The target is RNA pyrophosphohydrolase from Comamonadaceae.

Target sequence: MTASSPSDPILKACACMVDSRGRLLVFRHPEDGNMQLPKGTIEPGESPEVAVRRELLEESGIDYAGPLQSLGTLDRECEAGVEGNTHRHPQLWHLFLMRAEGRLPETFLHTATGSPEEEGLVFLFRWLEAGESLDDFALPYRQTIERVRAALLLAA

Starting minibinder sequence: MPKVRLRYADEEEFKKLLKKFLEQMLKSGKKDMEKKVLEEVKQFIKNLKENLKWLEANGGDENGAYFRASP

Predicted complex (target, then binder):
Amino acid sequence: MTASSPSDPILKACACMVDSRGRLLVFRHPEDGNMQLPKGTIEPGESPEVAVRRELLEESGIDYAGPLQSLGTLDRECEAGVEGNTHRHPQLWHLFLMRAEGRLPETFLHTATGSPEEEGLVFLFRWLEAGESLDDFALPYRQTIERVRAALLLAA
Amino acid sequence: MPKVRLRYADEEEFKKLLKKFLEQMLKSGKKDMEKKVLEEVKQFIKNLKENLKWLEANGGDENGAYFRASP
């Protein structure tokens, strides 16, 4: 049996940057209108750790060289219910917690680079408060943020 | 230490970026554009004024001004 199935997941690296107050770096995506975390495809031959630093820089402009704490992986399944066919390729998200130090702006805009799908999109960044509602996030981001919040609680 | 690279040329560049963000939002055609997006934009405009005052007092360079870790 071959492992060349088209169902092999697309690998993603997701950056979960928190500040000293436990707030999480998030952005408003201008095309889907939802809140997101910085995330992107792990390139062939690239480790998840290298990818998450690269994607954070490309999407937010933040050059982060500090420690990464793995929060594990998240399976994003295809959407069900479309005439028996799946239209989305499955994804596996590698989640990394990282801690910002020092003063960072409360909000900022950054023009995304490095990805054809996102090149030129302007993202509006801000910090999500520790108890803030997750209603504006799609399910995989809500699951990611819940892991971040759990990890911060255990560290307290 | 992590830094945020914010390219601050002047007020006109910030206005161009905000305009581009809003144009991209409108082009998407999302019915459920929320009051939260408007509040986020208002907060950005408020913070922009503070950042511009900081830049006028401190200047920038060709790579923009950077927010740095505390001493």

Every structure and binding outcome here comes from prediction, and none has been measured.

Is mutating the binder with F21P+A69V a predicted upgrade for binding? No, it's a large downgrade. The binder's F21 rests against target R28, P30, L109, V122 and L124, whereas A69 hardly reaches the target. The mutant cannot be placed reliably, plausibly because proline removes the ring and disrupts the first helix. The starting sequence remains the working design, our basis for comparison.

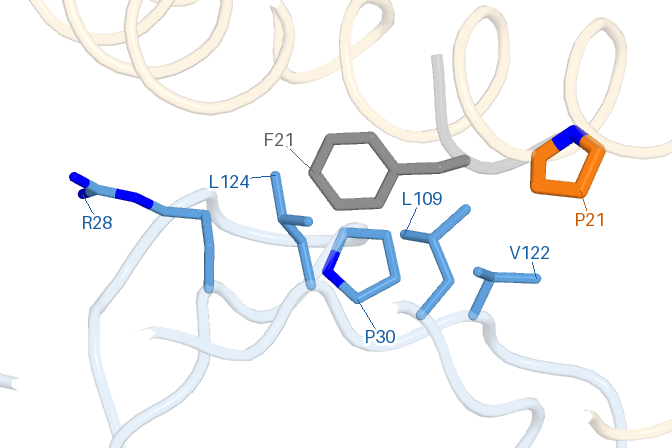
F21P beside target R28, P30, L109, V122 and L124, with the old side chain gray, the new one orange and target residues blue. Here and below, any dashes link polar atoms that lie close in one sampled model; a bond that most other predictions lack is treated as absent in the text.

How does F44W change predicted affinity? It lowers it. In the binder's second helix, F44 lies against target T107, F108, L109 and L124. Tryptophan keeps only T107 and L124, and backbone hydrogen bonds to target G61 and D63 disappear, suggesting that the double ring fits poorly.

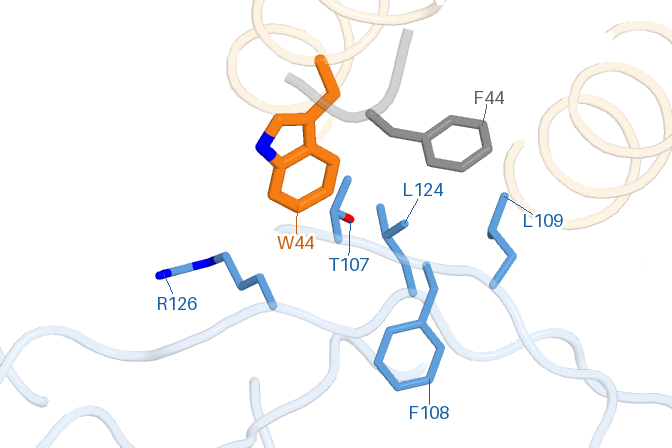
F44W beside target T107, F108, L109 and L124.

What is the verdict on L18F+F67N: tighter, looser or the same? Looser, by prediction. In the first helix, F18 gains contact with target L109, but in the second strand, N67 gives up phenylalanine's packing against target R103 and P105. Losing that ring is a plausible cause, though this step cannot separate the mutations.

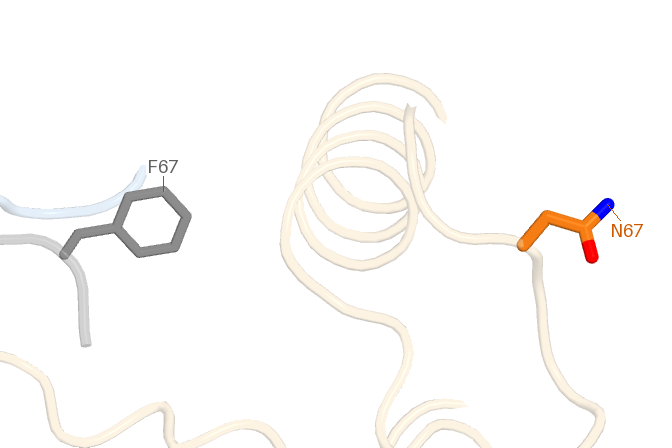
F67N, with the old binder overlaid on the new pose and no target residue near enough to draw.

Can L6V+V41L be regarded as beneficial for engaging the target? No, it is computed to be detrimental. Position 6, in the first strand, trades target P105 for I62, while L41 in the second helix settles against target L124. The binder shifts and loses backbone hydrogen bonds to target G61 and D63, which may outweigh the new packing.

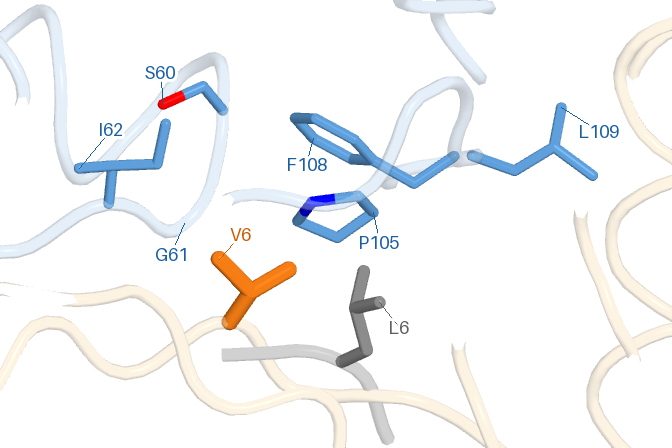
L6V beside target G61, I62, P105 and F108.

After F21I+R68N, does the binder attach better? No, it is predicted to attach far less well, and no reliable arrangement emerges. The binder's R68 bonds to target R103 through its backbone, which asparagine could also do, so suspicion falls on replacing the broad F21 ring with a smaller, branched side chain.

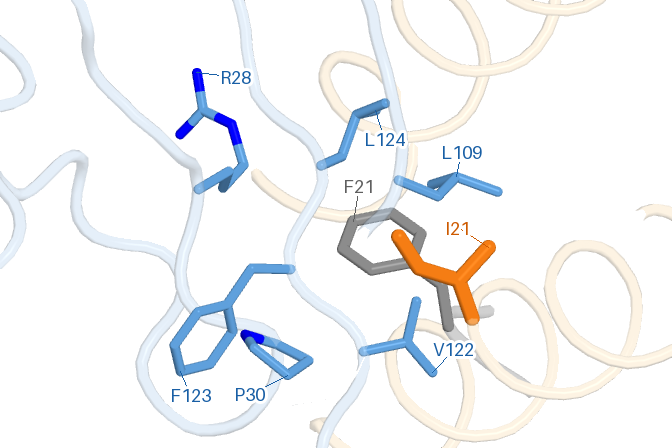
F21I beside target R28, P30, L109, V122 and L124.

Is it true that M33K would impair recognition? Not true; predicted recognition improves. Methionine, in the second helix, has no lasting contact, whereas lysine touches target G33, hydrogen-bonds to N34 and forms a salt bridge with D136. These gains, with new hydrogen bonds elsewhere, appear to outweigh the nearby positive charge of target R28. M33K joins the working design.

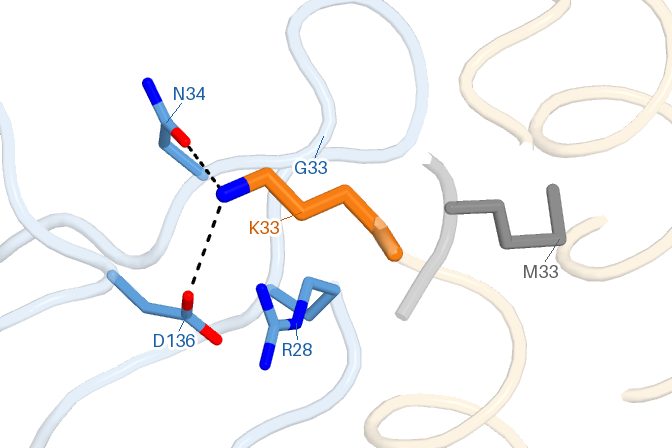
M33K beside target R28, G33, N34 and D136.

Is L6I an upgrade over this working design? No, the prediction is a sideways move, so it is left behind. Leucine nestles against target P105 and F108, while isoleucine merely grazes target G61. The contacts do not explain why that loss costs so little.

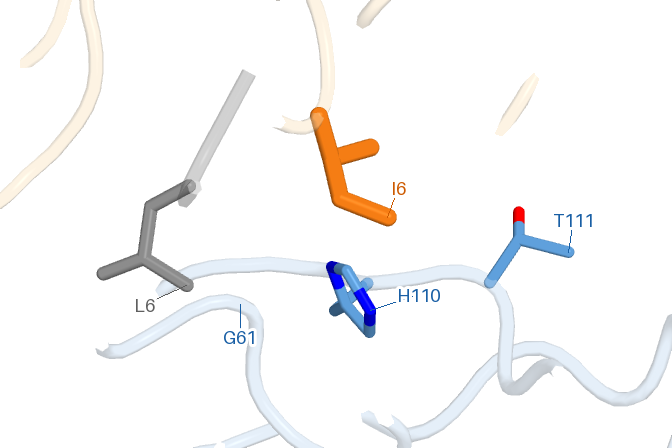
L6I near target G61, H110 and T111, with the old binder overlaid on the new pose.

How does P71D change modelled affinity? It probably leaves it unchanged. The binder's terminal proline only brushes target E101, and aspartate finds no stable partner, so there seems little to lose.

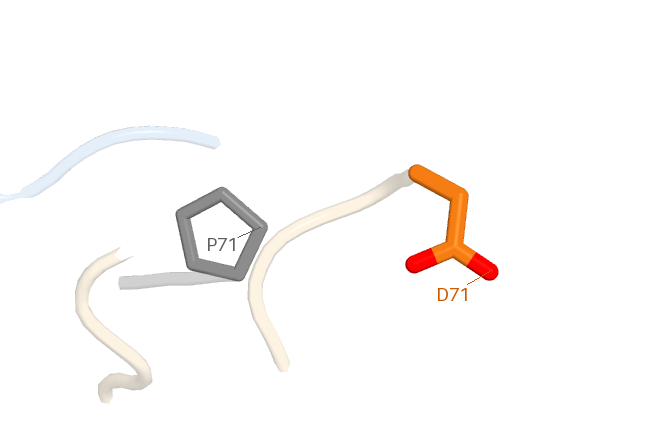
P71D, with the old binder overlaid on the new pose and no target residue near enough to draw.

And P71R: tighter, looser or the same? The same, as computed. Arginine could in principle pair with target E101, which proline skims, but no lasting contact forms. The binder's tail seems indifferent to either charge.

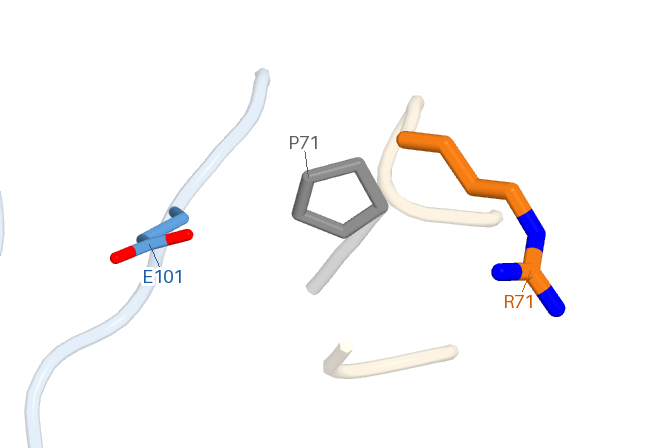
P71R beside target E101.

Does L6Y+F21W count as beneficial? No, it is strongly detrimental to predicted binding. Tyrosine keeps target P105 but loses F108. Tryptophan gains target F123 but leaves R28 and P30, and hydrogen bonds to the target backbone at P30 and G120 vanish. Both replacements are bulkier, so either may distort the fit.

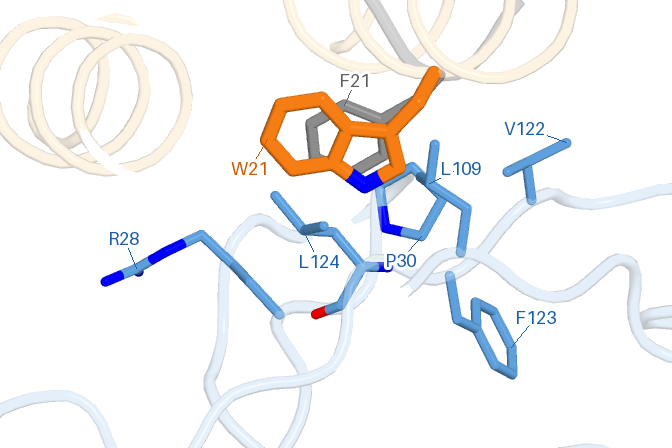
F21W beside target R28, P30, L109, V122, F123 and L124.

Would you say the binder attaches better after M25Q? No, it is expected to attach about as before. In the first helix, polar glutamine loosens methionine's contact with target P30, and the binder's S28 loses its hydrogen bond to that residue. Neither interaction appears essential.

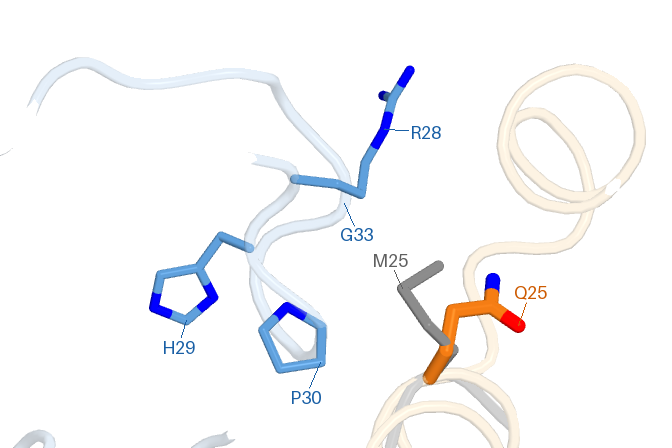
M25Q beside target R28, H29 and P30.

P2F would impair recognition: true? Not true; predicted recognition stays steady. Proline, in the binder's opening loop, skims target D63 and A65, while phenylalanine lies against target I62, Y64, A100, G102 and L104. The added contact brings no evident reward, and proline stays.

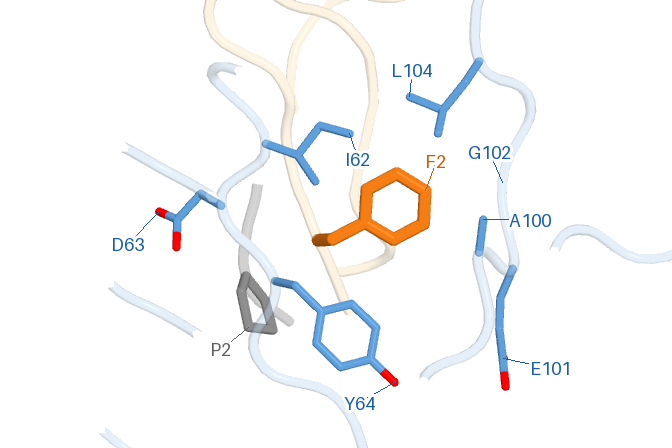
P2F near target I62, Y64, A100, G102 and L104, with the old binder overlaid on the new pose.

Is F14N+M25F an upgrade? Yes, it's a predicted upgrade, and both first-helix mutations enter the working design. Their partners are unchanged: position 14 still grazes target L109, and position 25 still rests on target P30. Elsewhere, the binder's K3 gains a backbone hydrogen bond with target A65 and its L6 reaches target L104, while some contacts with target T107 go. Aromatic rings often stack well on proline, but neither mutation can be credited alone.

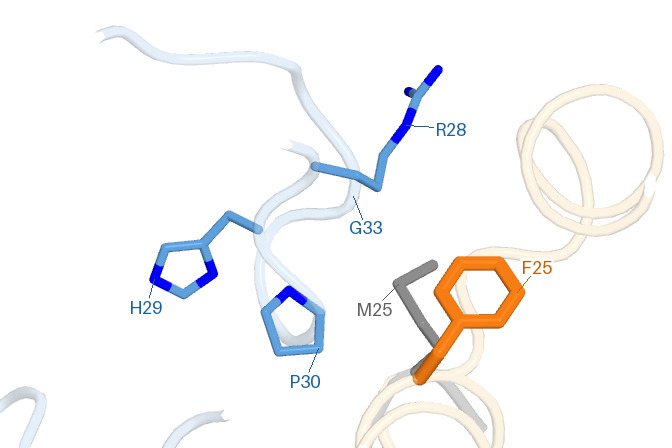
M25F beside target R28, H29 and P30.

What does K36R do to predicted affinity? It probably leaves it unchanged. From the second helix, lysine and arginine both touch target D136 and form a salt bridge with it, so the two positive side chains look interchangeable.

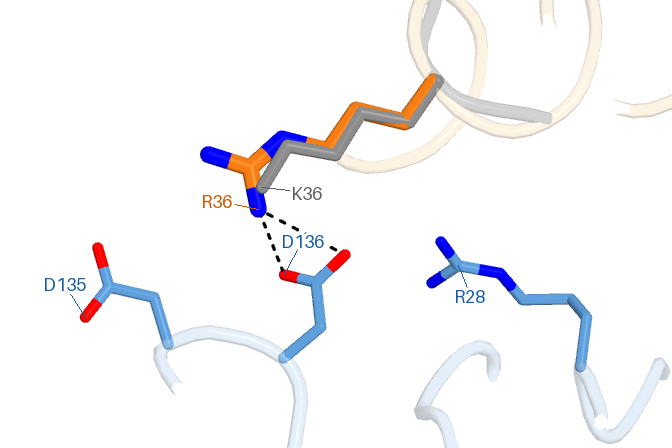
K36R beside target R28, D135 and D136.

Your verdict on V4W: tighter, looser or the same? The same, by prediction. Tryptophan keeps valine's contacts from the opening loop to target Y64 and L104, adds E101, G102 and R103, and hydrogen-bonds to the E101 backbone. However, the binder's L6 leaves target G61, I62 and F108, so gains and losses may cancel.

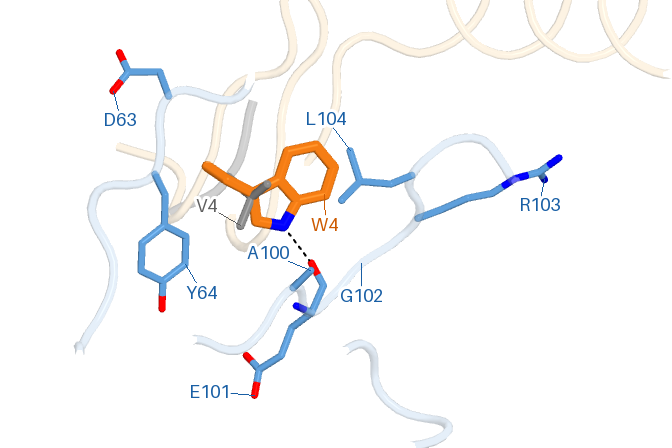
V4W beside target Y64, E101, G102, R103 and L104.

Can K30Y+K36N be called beneficial? No, it is inconsequential for modelled binding. In the loop between the helices, tyrosine keeps lysine's contact with target D32 and adds G33. Asparagine replaces the salt bridge to target D136 with a hydrogen bond, which may suffice, unless tyrosine is masking a loss.

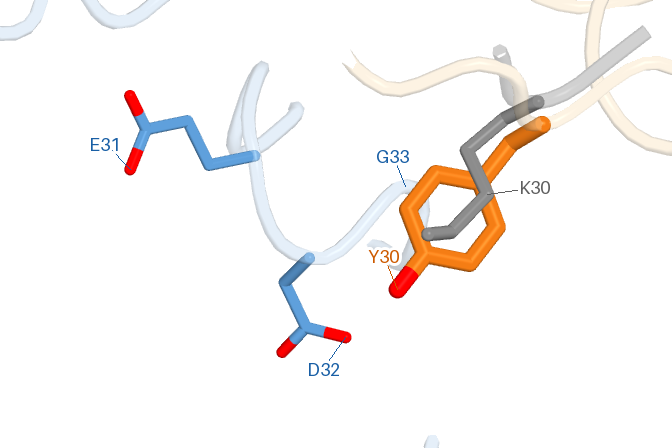
K30Y beside target E31, D32 and G33.

Does the binder attach better after V4A+K30Q? No, about as before, the prediction says. Little alanine gives up valine's packing against target Y64 and L104, while glutamine still touches target D32. The binder's K33 loses its salt bridge with target D136 but also escapes the like charge of target R28, perhaps an even trade.

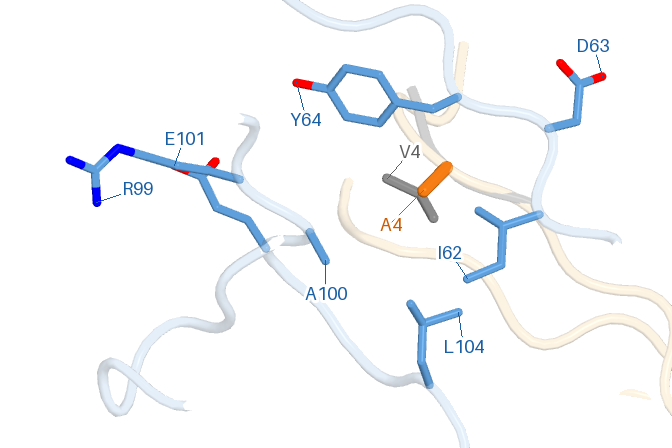
V4A beside target I62, D63, Y64 and L104.

Suppose someone claims that F44Y+S70N would impair recognition. True? Not true; computed recognition holds steady. Tyrosine preserves phenylalanine's contacts with target T107, F108, L109 and L124, presumably because its ring is the same size. In the binder's tail, N70 adds a backbone hydrogen bond with target E101, without evident benefit.

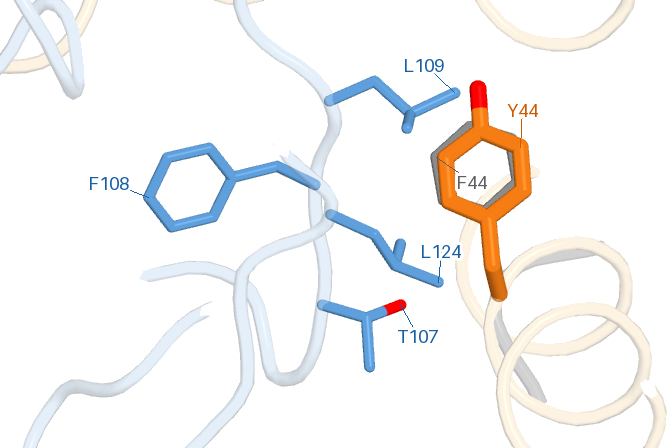
F44Y beside target T107, F108, L109 and L124.

Is K33R an upgrade over the working design? No, this step is predicted to be a sideways move. Arginine keeps lysine's interactions with target G33, N34 and D136 and adds a hydrogen bond to the G33 backbone, but it remains near target R28. It seems to do much the same job.

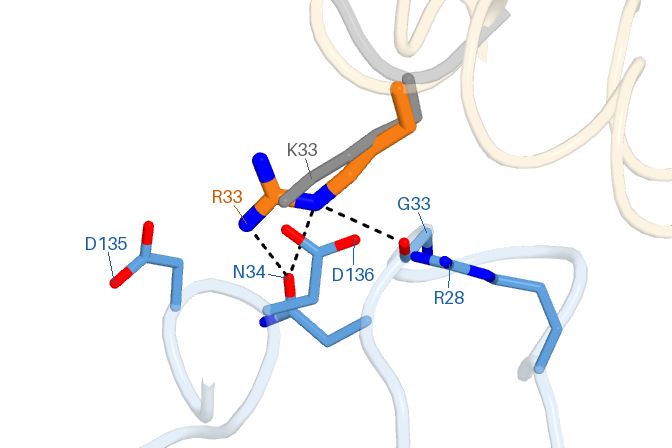
K33R beside target R28, G33, N34 and D136.

The best design overall carries F14N+M25F+M33K and is predicted to bind far better than the start.

Final sequence: MPKVRLRYADEEENKKLLKKFLEQFLKSGKKDKEKKVLEEVKQFIKNLKENLKWLEANGGDENGAYFRASP

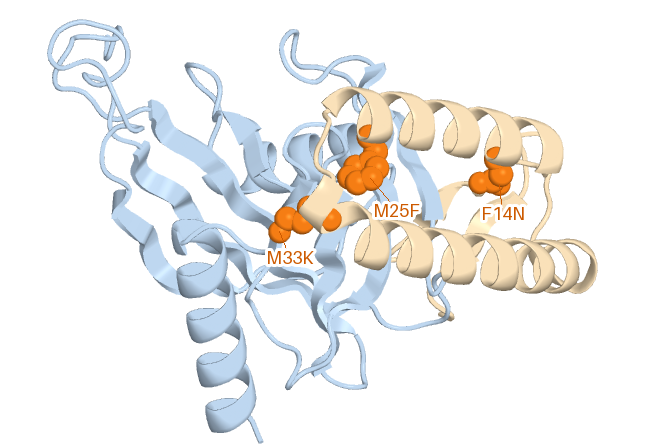
The final complex, with the target pale blue, the binder pale orange and side chains that differ from the start as orange spheres.

So what does this target want from a binder? The predictions favor single aromatic rings on the hydrophobic surface around target L109 and L124: phenylalanine at binder position 21, and phenylalanine or tyrosine at 44. They also favor keeping F67 against target R103 and P105, along with the backbone pairing near target D63. Position 33 does best with a long, positive side chain reaching target N34 and D136, and asparagine at 14 with phenylalanine at 25 is favored as a pair.

And what should we avoid? Predicted binding suffers with tryptophan at 44 and falls sharply in every variant that replaces F21, though each of those carries a second mutation. The combinations L18F+F67N and L6V+V41L are also disfavored. Binder loop positions 2, 4, 30, 70 and 71 tolerate the mutations tried, but extra contacts there bring no predicted gain.